# Designing a minibinder against a Gcp-like protein

The target is a Gcp-like domain-containing protein from the Patescibacteria group.

Target sequence: MEKNYLFLNTVNKDFPSFIIFNARGDFLFSEKFIPKQENIIEKLKTFFKKSKIKKEGISAILAIEGPGSFSGSRAGVTLANSFNFLFNTPVLGIKDSGDPVKKQIDKNMDKLKKIKASSTAKVYYKYPPNVT

Starting binder sequence: MKLSEEEKKELEKMYKKFEKKAKKLFKKFEKKGGSKEDAVEAAEDLAFALLELAFKVWTLHLDKEEAAKIVRAAKKLAEKLFKYMVKEVEEKE

Folding the sequences together gives this model.
Amino acid sequence: MEKNYLFLNTVNKDFPSFIIFNARGDFLFSEKFIPKQENIIEKLKTFFKKSKIKKEGISAILAIEGPGSFSGSRAGVTLANSFNFLFNTPVLGIKDSGDPVKKQIDKNMDKLKKIKASSTAKVYYKYPPNVT
Amino acid sequence: MKLSEEEKKELEKMYKKFEKKAKKLFKKFEKKGGSKEDAVEAAEDLAFALLELAFKVWTLHLDKEEAAKIVRAAKKLAEKLFKYMVKEVEEKE
């Protein structure tokens, strides 16, 4: 059975916001959107519908933790961890290395295949968290 | 940490909004004929409604355990409605 993975990015404006990729790191479907105050959950739902890949087919999530603005880093981590809490999908959080997104995905593929359902992401703040 | 009265009211409002949406999705499933395809669609919409609730609750930066109680309650309701959908599909086969 082919396993698929979800990349979540609310931090780096140069990367797609969502990518579904397979165990070889091949992009199956991706979407970049202009950030707004609108419902990121509705955008994710539409993304899955367009991809024709069901959320149950996602074996793990790779989430960008930062560095970046507090609100940008928090949104993606919260989304990934909500997904984990509800559906037991393992989450691997990474810091954006500045490398191309494909390279960052490939670098973390072996770890993604091994993480447990208890694995979650943590917000990486560029600034102190006392503003939250 | 304890929740303020304002925080309690906000969580209750969010749960009730989810509950209302979940029951509407179940009723829509039944009105469409309650087929297997209708159940799959309703279950997907319900899962994303649940995800939306969890996302909003966790963005409120509340006590983790109190917030988890609301999300768990919503998850239980969603699971119950899904079980009813499956049962109705099986009864029509």

All structures and changes in binding described here come from computation, not from experiment.

## The binder's second helix

What happens when binder Ala47 changes to Leu?

In the starting design, which serves as the template until a variant improves on it, Ala47 rests against target Lys55 and Phe87. Predicted affinity falls with the substitution. Leucine still reaches Lys55 but loses Phe87, which suggests that a small side chain fits this spot better.

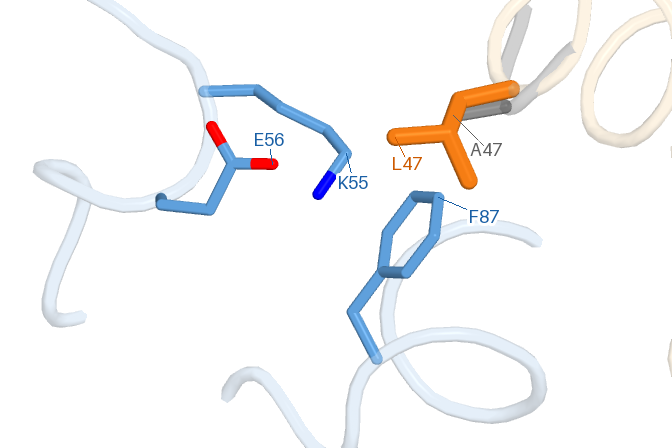
Binder Ala47 to Leu near target Lys55, Glu56 and Phe87, with the old side chain in gray, the new one in orange and target residues in blue. In every panel, a dashed line is a polar contact in that particular model; some don't hold up in repeat predictions, and the text doesn't count them.

What is the effect of Phe48 to Glu?

This binder ring lies against Leu44, Lys45, Phe48 and Lys55 of the target. The variant is predicted to bind much more weakly. Glutamate touches only Lys45, and binder Asp45 loses its salt bridge to that lysine. A new bridge from binder Glu44 to target Lys54 apparently cannot make up for the lost nonpolar surface.

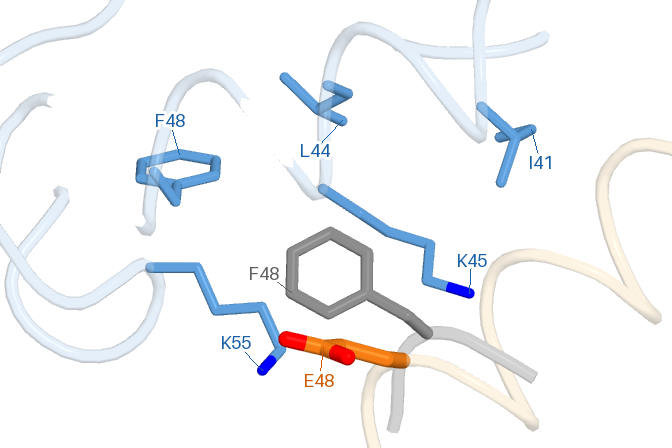
Binder Phe48 to Glu beside target Leu44, Lys45, Phe48 and Lys55.

How does Leu50 to Ala fare?

Binder Leu50 leans on target Leu86. With alanine, the modelled interface improves, and this variant becomes the template. Ala50 still touches Leu86, while binder Leu51 gains target Phe87 and binder Lys75 forms a hydrogen bond to the backbone of target Phe85. The smaller side chain probably lets its neighbours settle more closely.

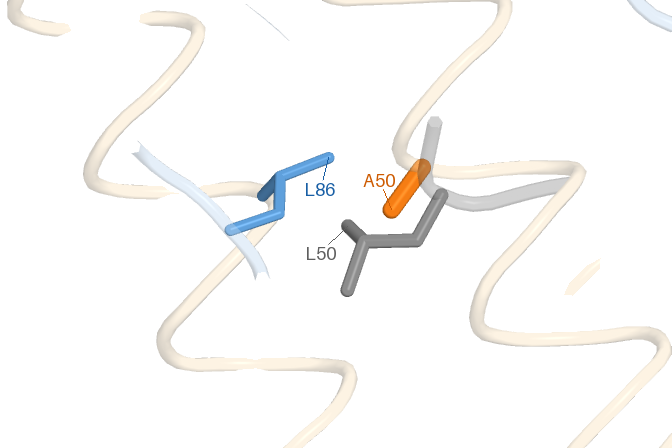
Binder Leu50 to Ala next to target Leu86.

What if Phe48 to Glu is combined with Ala50 to Asp?

In the template, binder Phe48 covers the target patch around Leu44 and Phe48, and Ala50 meets target Leu86. Predicted affinity is far lower, and the model cannot place the binder reliably. Two acids facing nonpolar surface are a plausible cause, but Glu48 was already damaging alone, so the part played by Asp50 is unknown.

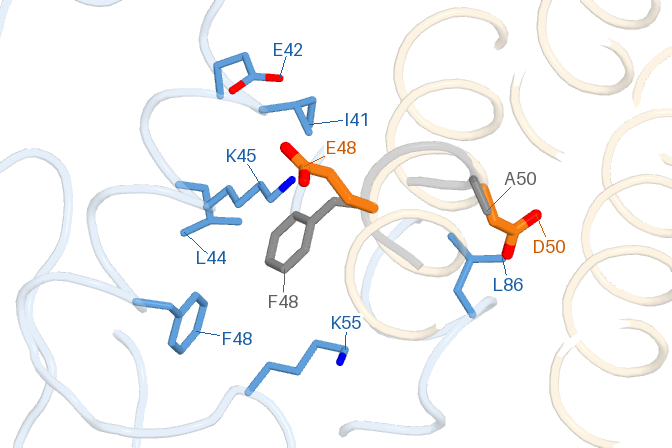
Binder Phe48 to Glu and Ala50 to Asp, laid onto the template's pose near target Leu44, Lys45, Phe48, Lys55 and Leu86.

And Asp45 to Tyr together with Phe48 to Leu?

Binder Asp45 forms a salt bridge with target Lys45, a residue that binder Phe48 also lies against. The pair is predicted to be very harmful, and no dependable binding arrangement emerges. Tyrosine lacks the negative charge and leucine lacks the broad ring; either loss, or both, could be responsible.

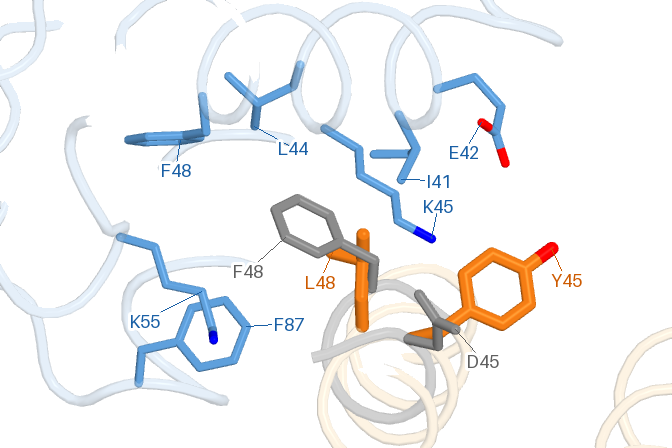
Binder Asp45 to Tyr and Phe48 to Leu, overlaid on the template's pose beside target Leu44, Lys45, Phe48 and Lys55.

What comes of Phe48 to Gly with Leu51 to Phe?

One helical turn from binder Phe48 and its patch, Leu51 nestles among target Ile41, Ser82, Phe83, Leu86 and Phe87. Predicted affinity falls steeply, and the binder's position becomes uncertain. Glycine removes a side chain and tends to loosen helices, while phenylalanine may crowd the neighbouring site. Their effects cannot be separated here.

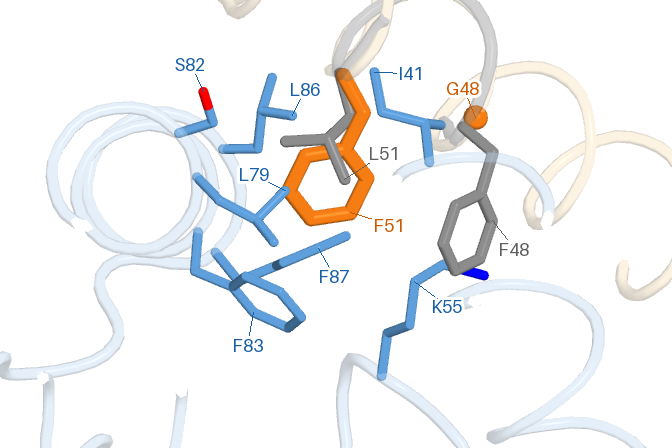
Binder Phe48 to Gly and Leu51 to Phe, with target Ile41, Lys55, Ser82, Phe83, Leu86 and Phe87.

How does the interface respond to Phe48 to Asp?

The binder's ring again starts out against target Leu44, Lys45, Phe48 and Lys55. The variant is predicted to bind more weakly. Aspartate touches Lys45 and forms a salt bridge with Lys55, but leaves the two hydrophobic residues, and the bridge from binder Asp45 disappears. As with glutamate, charge seems a poor exchange for nonpolar packing.

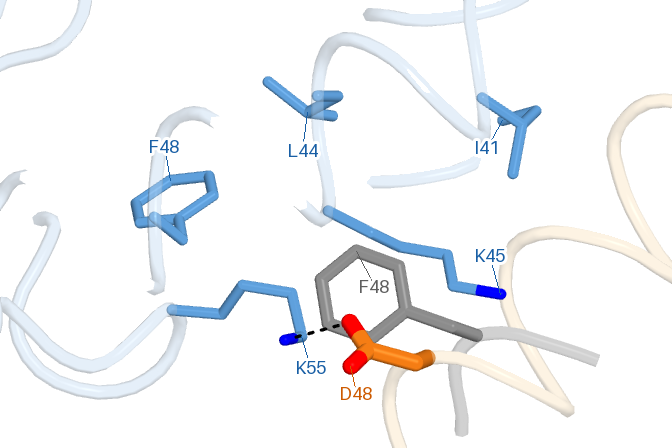
Binder Phe48 to Asp among target Leu44, Lys45, Phe48 and Lys55.

## Around target Arg74, Ser82 and Phe85

What does Trp58 to Thr do?

Binder Trp58 lies on target Ser82 and Phe85, with a backbone hydrogen bond to Arg74. The modelled interface deteriorates sharply. Threonine touches only target Thr78, and elsewhere binder Phe55 loses target Ala75 while binder Arg72 and Lys75 lose Phe85. The side chain is probably too short to cover the surface that the ring spans.

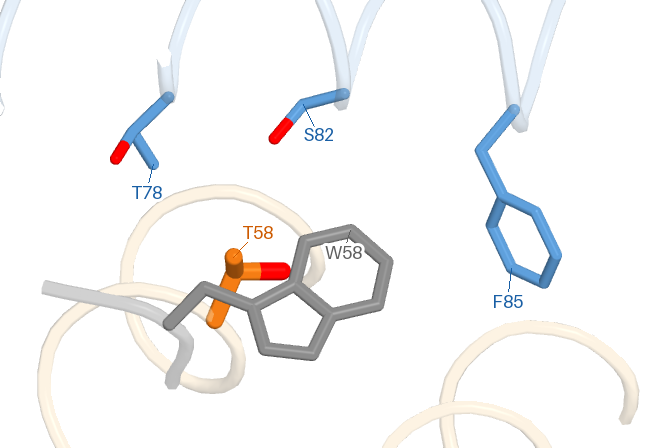
Binder Trp58 to Thr near target Thr78, Ser82 and Phe85.

What follows from Leu60 to Glu?

Binder Leu60 only grazes target Arg74. Predicted affinity is essentially unchanged, and the template stays. Despite its opposite charge, glutamate makes no lasting contact with the arginine or any other target residue. Binder His61 also loses its hold on Arg74, suggesting that this edge contributes little.

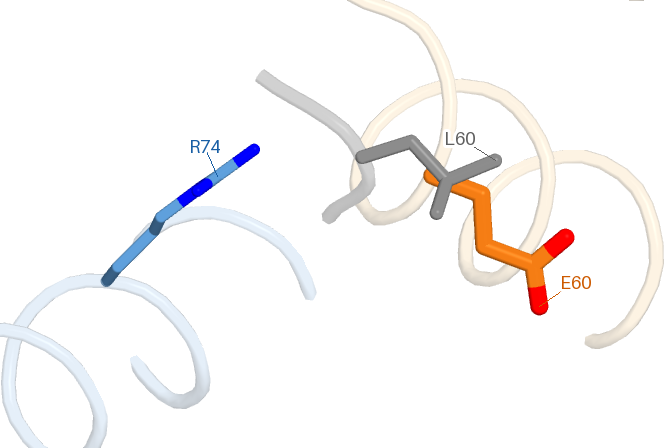
Binder Leu60 to Glu near target Arg74.

What about Leu51 to Trp?

Binder Leu51 occupies the hollow lined by target Ile41, Ser82, Phe83, Leu86 and Phe87. Predicted affinity is lower with tryptophan. The ring reaches target Leu44 and Leu79 and hydrogen bonds to Ser82 and the Leu79 backbone. However, it loses Phe87, and binder Phe48 loses target Lys55, so its bulk may disturb the surrounding fit.

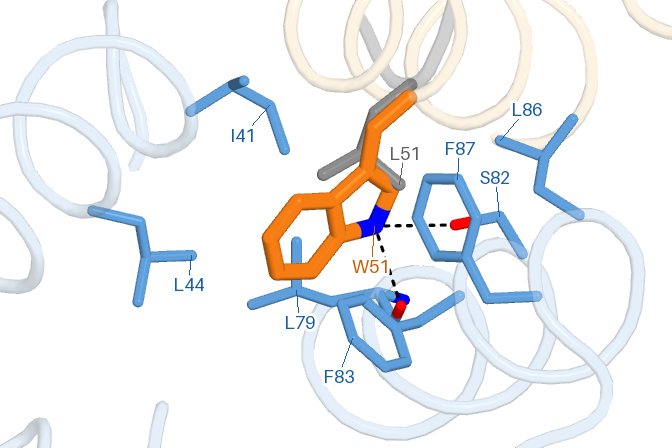
Binder Leu51 to Trp among target Ile41, Leu44, Leu79, Ser82, Phe83, Leu86 and Phe87.

How does Val71 to Tyr turn out?

Val71, on the binder's third helix, sits against target Phe85. The substitution is predicted to be severely harmful, leaving no trustworthy model of the complex. Without contacts to inspect, the cause is uncertain, though tyrosine may be too large for the space between the binder's helices and Phe85.

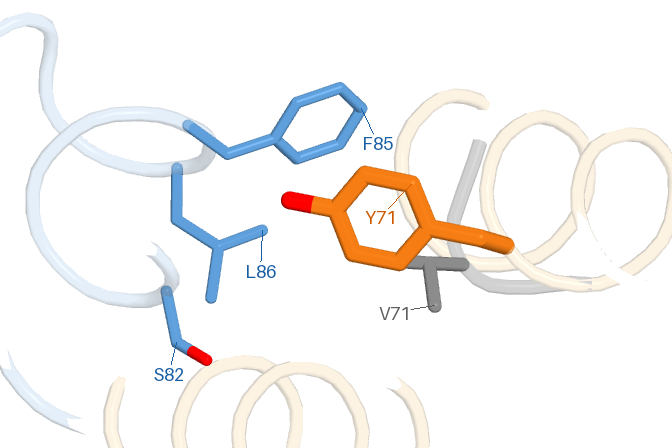
Binder Val71 to Tyr, laid onto the template's pose near target Ser82, Phe85 and Leu86.

What happens with His61 to Gly?

From a binder loop, His61 touches target Phe70 and Arg74 and hydrogen bonds to the arginine. The change is predicted to be harmless but brings no clear gain, so it is not kept. Glycine only brushes Arg74, while binder Ala54 gains target Leu86. The histidine's contacts appear dispensable.

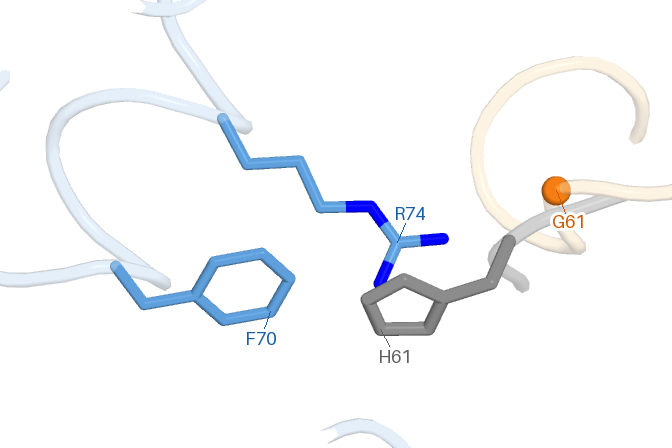
Binder His61 to Gly beside target Phe70 and Arg74.

## Along the helical face

What is the result of Glu44 to Trp with Trp58 to His?

Binder Glu44 makes only glancing contact with target Lys55, whereas Trp58 covers target Ser82 and Phe85. Predicted affinity falls a long way. Trp44 lies against target Phe48, Lys54 and Lys55, and His58 hydrogen bonds to Ser82 but misses Phe85. Binder Phe48 also loses target Lys55, and Leu51 loses target Phe87. Either crowding at 44 or poorer coverage at 58 could explain the result.

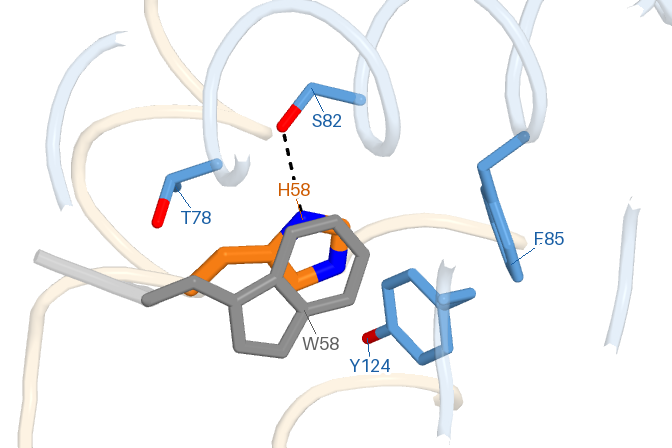
Binder Trp58 to His, one of this variant's two substitutions, near target Thr78, Ser82 and Phe85.

How does Ala50 to Phe compare with the template?

The methyl group of binder Ala50 touches target Leu86. With phenylalanine, the modelled interface deteriorates greatly. The ring reaches both Phe85 and Leu86, but binder Leu51 loses target Phe87, Arg72 loses Phe85 and Lys75 no longer rests on Leu86. Together with the leucine result, this suggests that bulk here keeps neighbouring side chains off the target.

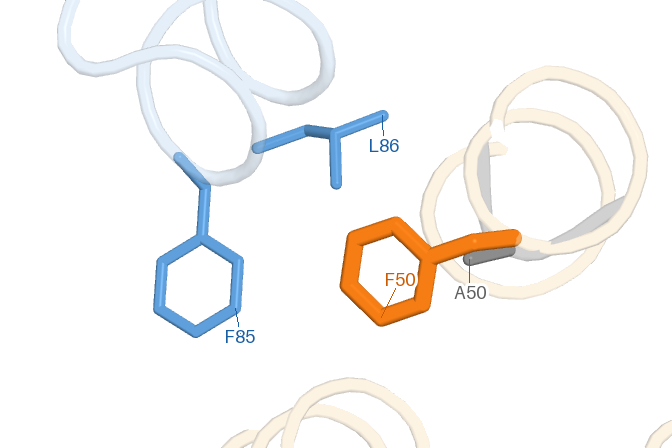
Binder Ala50 to Phe against target Phe85 and Leu86.

What does Phe55 to Trp bring?

Binder Phe55 fits among target Ile40, Ile41, Ala75, Thr78 and Leu79. The variant is predicted to bind more weakly. Tryptophan keeps most of these partners and exchanges packing on Ala75 for a hydrogen bond to its backbone. The contacts do not clearly explain the decline, though the larger ring may fit less comfortably.

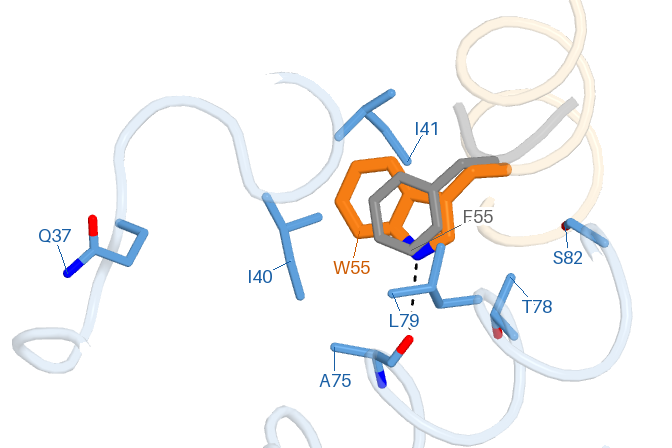
Binder Phe55 to Trp among target Ile40, Ile41, Ala75, Thr78 and Leu79.

## The end of the second helix and its loop

And Leu60 to Tyr?

Binder Leu60 has just a fleeting contact with target Arg74. Predicted affinity stays about level, and the template is retained. Like glutamate, tyrosine finds no stable partner, and binder His61 again lets go of Arg74. Position 60 seems to lie outside the working interface.

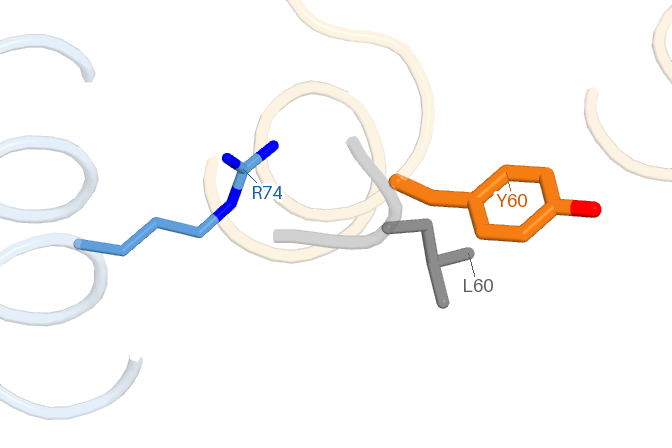
Binder Leu60 to Tyr near target Arg74.

What is the effect of Trp58 to Phe?

Binder Trp58 rests on target Ser82 and Phe85 and bonds through its backbone to Arg74. Predicted affinity rises, making this variant the template. Phenylalanine gives up the hydrogen bond but keeps Ser82 and Phe85, while binder Ala54 gains target Leu86 and Ala68 gains Phe85. Unlike threonine or histidine, it still reaches Phe85, and being smaller than tryptophan, it may allow a closer approach.

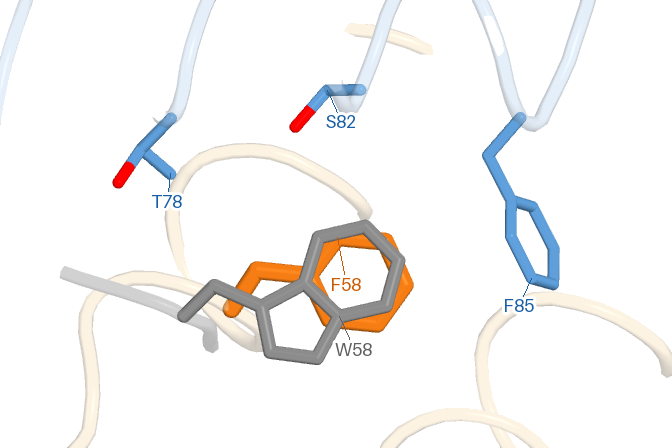
Binder Trp58 to Phe beside target Thr78, Ser82 and Phe85.

What happens when Thr59 to Ser accompanies His61 to Gly?

Binder Thr59 makes a backbone hydrogen bond to target Arg74, which His61 scarcely contacts in this template. The variant is predicted to bind more tightly, and both substitutions are kept. Ser59 preserves the bond and Gly61 remains marginal, so the contacts do not explain the gain. Gly61 alone was neutral in an earlier template, but Ser59 is never tested separately, and the benefit may depend on both.

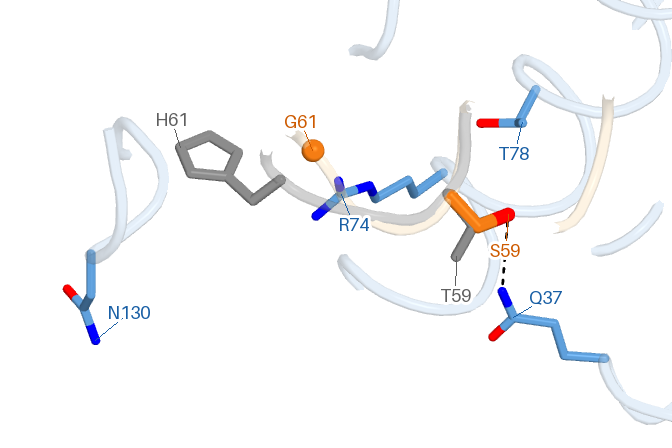
Binder Thr59 to Ser and His61 to Gly near target Gln37, Arg74 and Thr78.

## What the target wants from a binder

The best design carries Leu50 to Ala, Trp58 to Phe, Thr59 to Ser and His61 to Gly. Its predicted affinity is far higher than that of the starting binder, and its interface is modelled with confidence.

Final binder sequence: MKLSEEEKKELEKMYKKFEKKAKKLFKKFEKKGGSKEDAVEAAEDLAFAALELAFKVFSLGLDKEEAAKIVRAAKKLAEKLFKYMVKEVEEKE

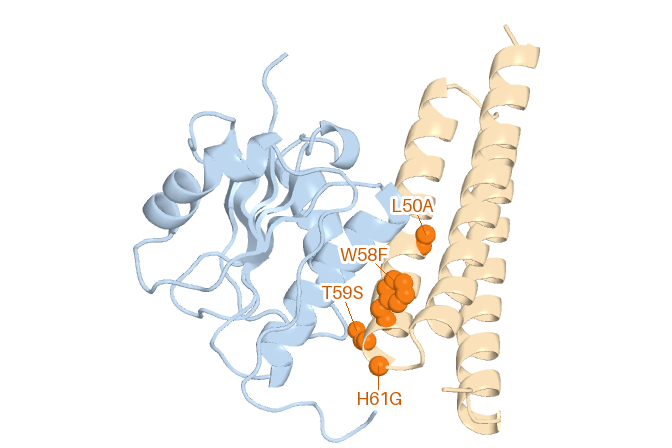
The final complex, with the target in pale blue, the binder in pale orange and side chains that differ from the start as orange spheres.

The predictions favor a closely fitted hydrophobic stripe along the binder's second helix. Phe48 covers the patch around target Leu44 and Phe48, Leu51 sits between target Ile41, Phe83 and Leu86, Phe55 lies against target Ile40 and Leu79, and Phe58 covers target Ser82 and Phe85. Beside this stripe they favor small side chains: alanine at binder positions 47 and 50, and valine over tyrosine at 71, facing target Phe85.

Polar contacts border this core. Binder Glu44 and Asp45 pair with target Lys55 and Lys45, and binder Ser59 and Lys75 make backbone-mediated hydrogen bonds with target Arg74 and Phe85, though the value of each is not isolated. Binder positions 60 and 61 tolerate the changes tried.

The predictions argue against acids at binder position 48, threonine at 58, tryptophan at 51 or 55, and added bulk at 47, 50 or 71. On this target, an extra salt bridge or hydrogen bond is not expected to repay a loss of snug nonpolar packing.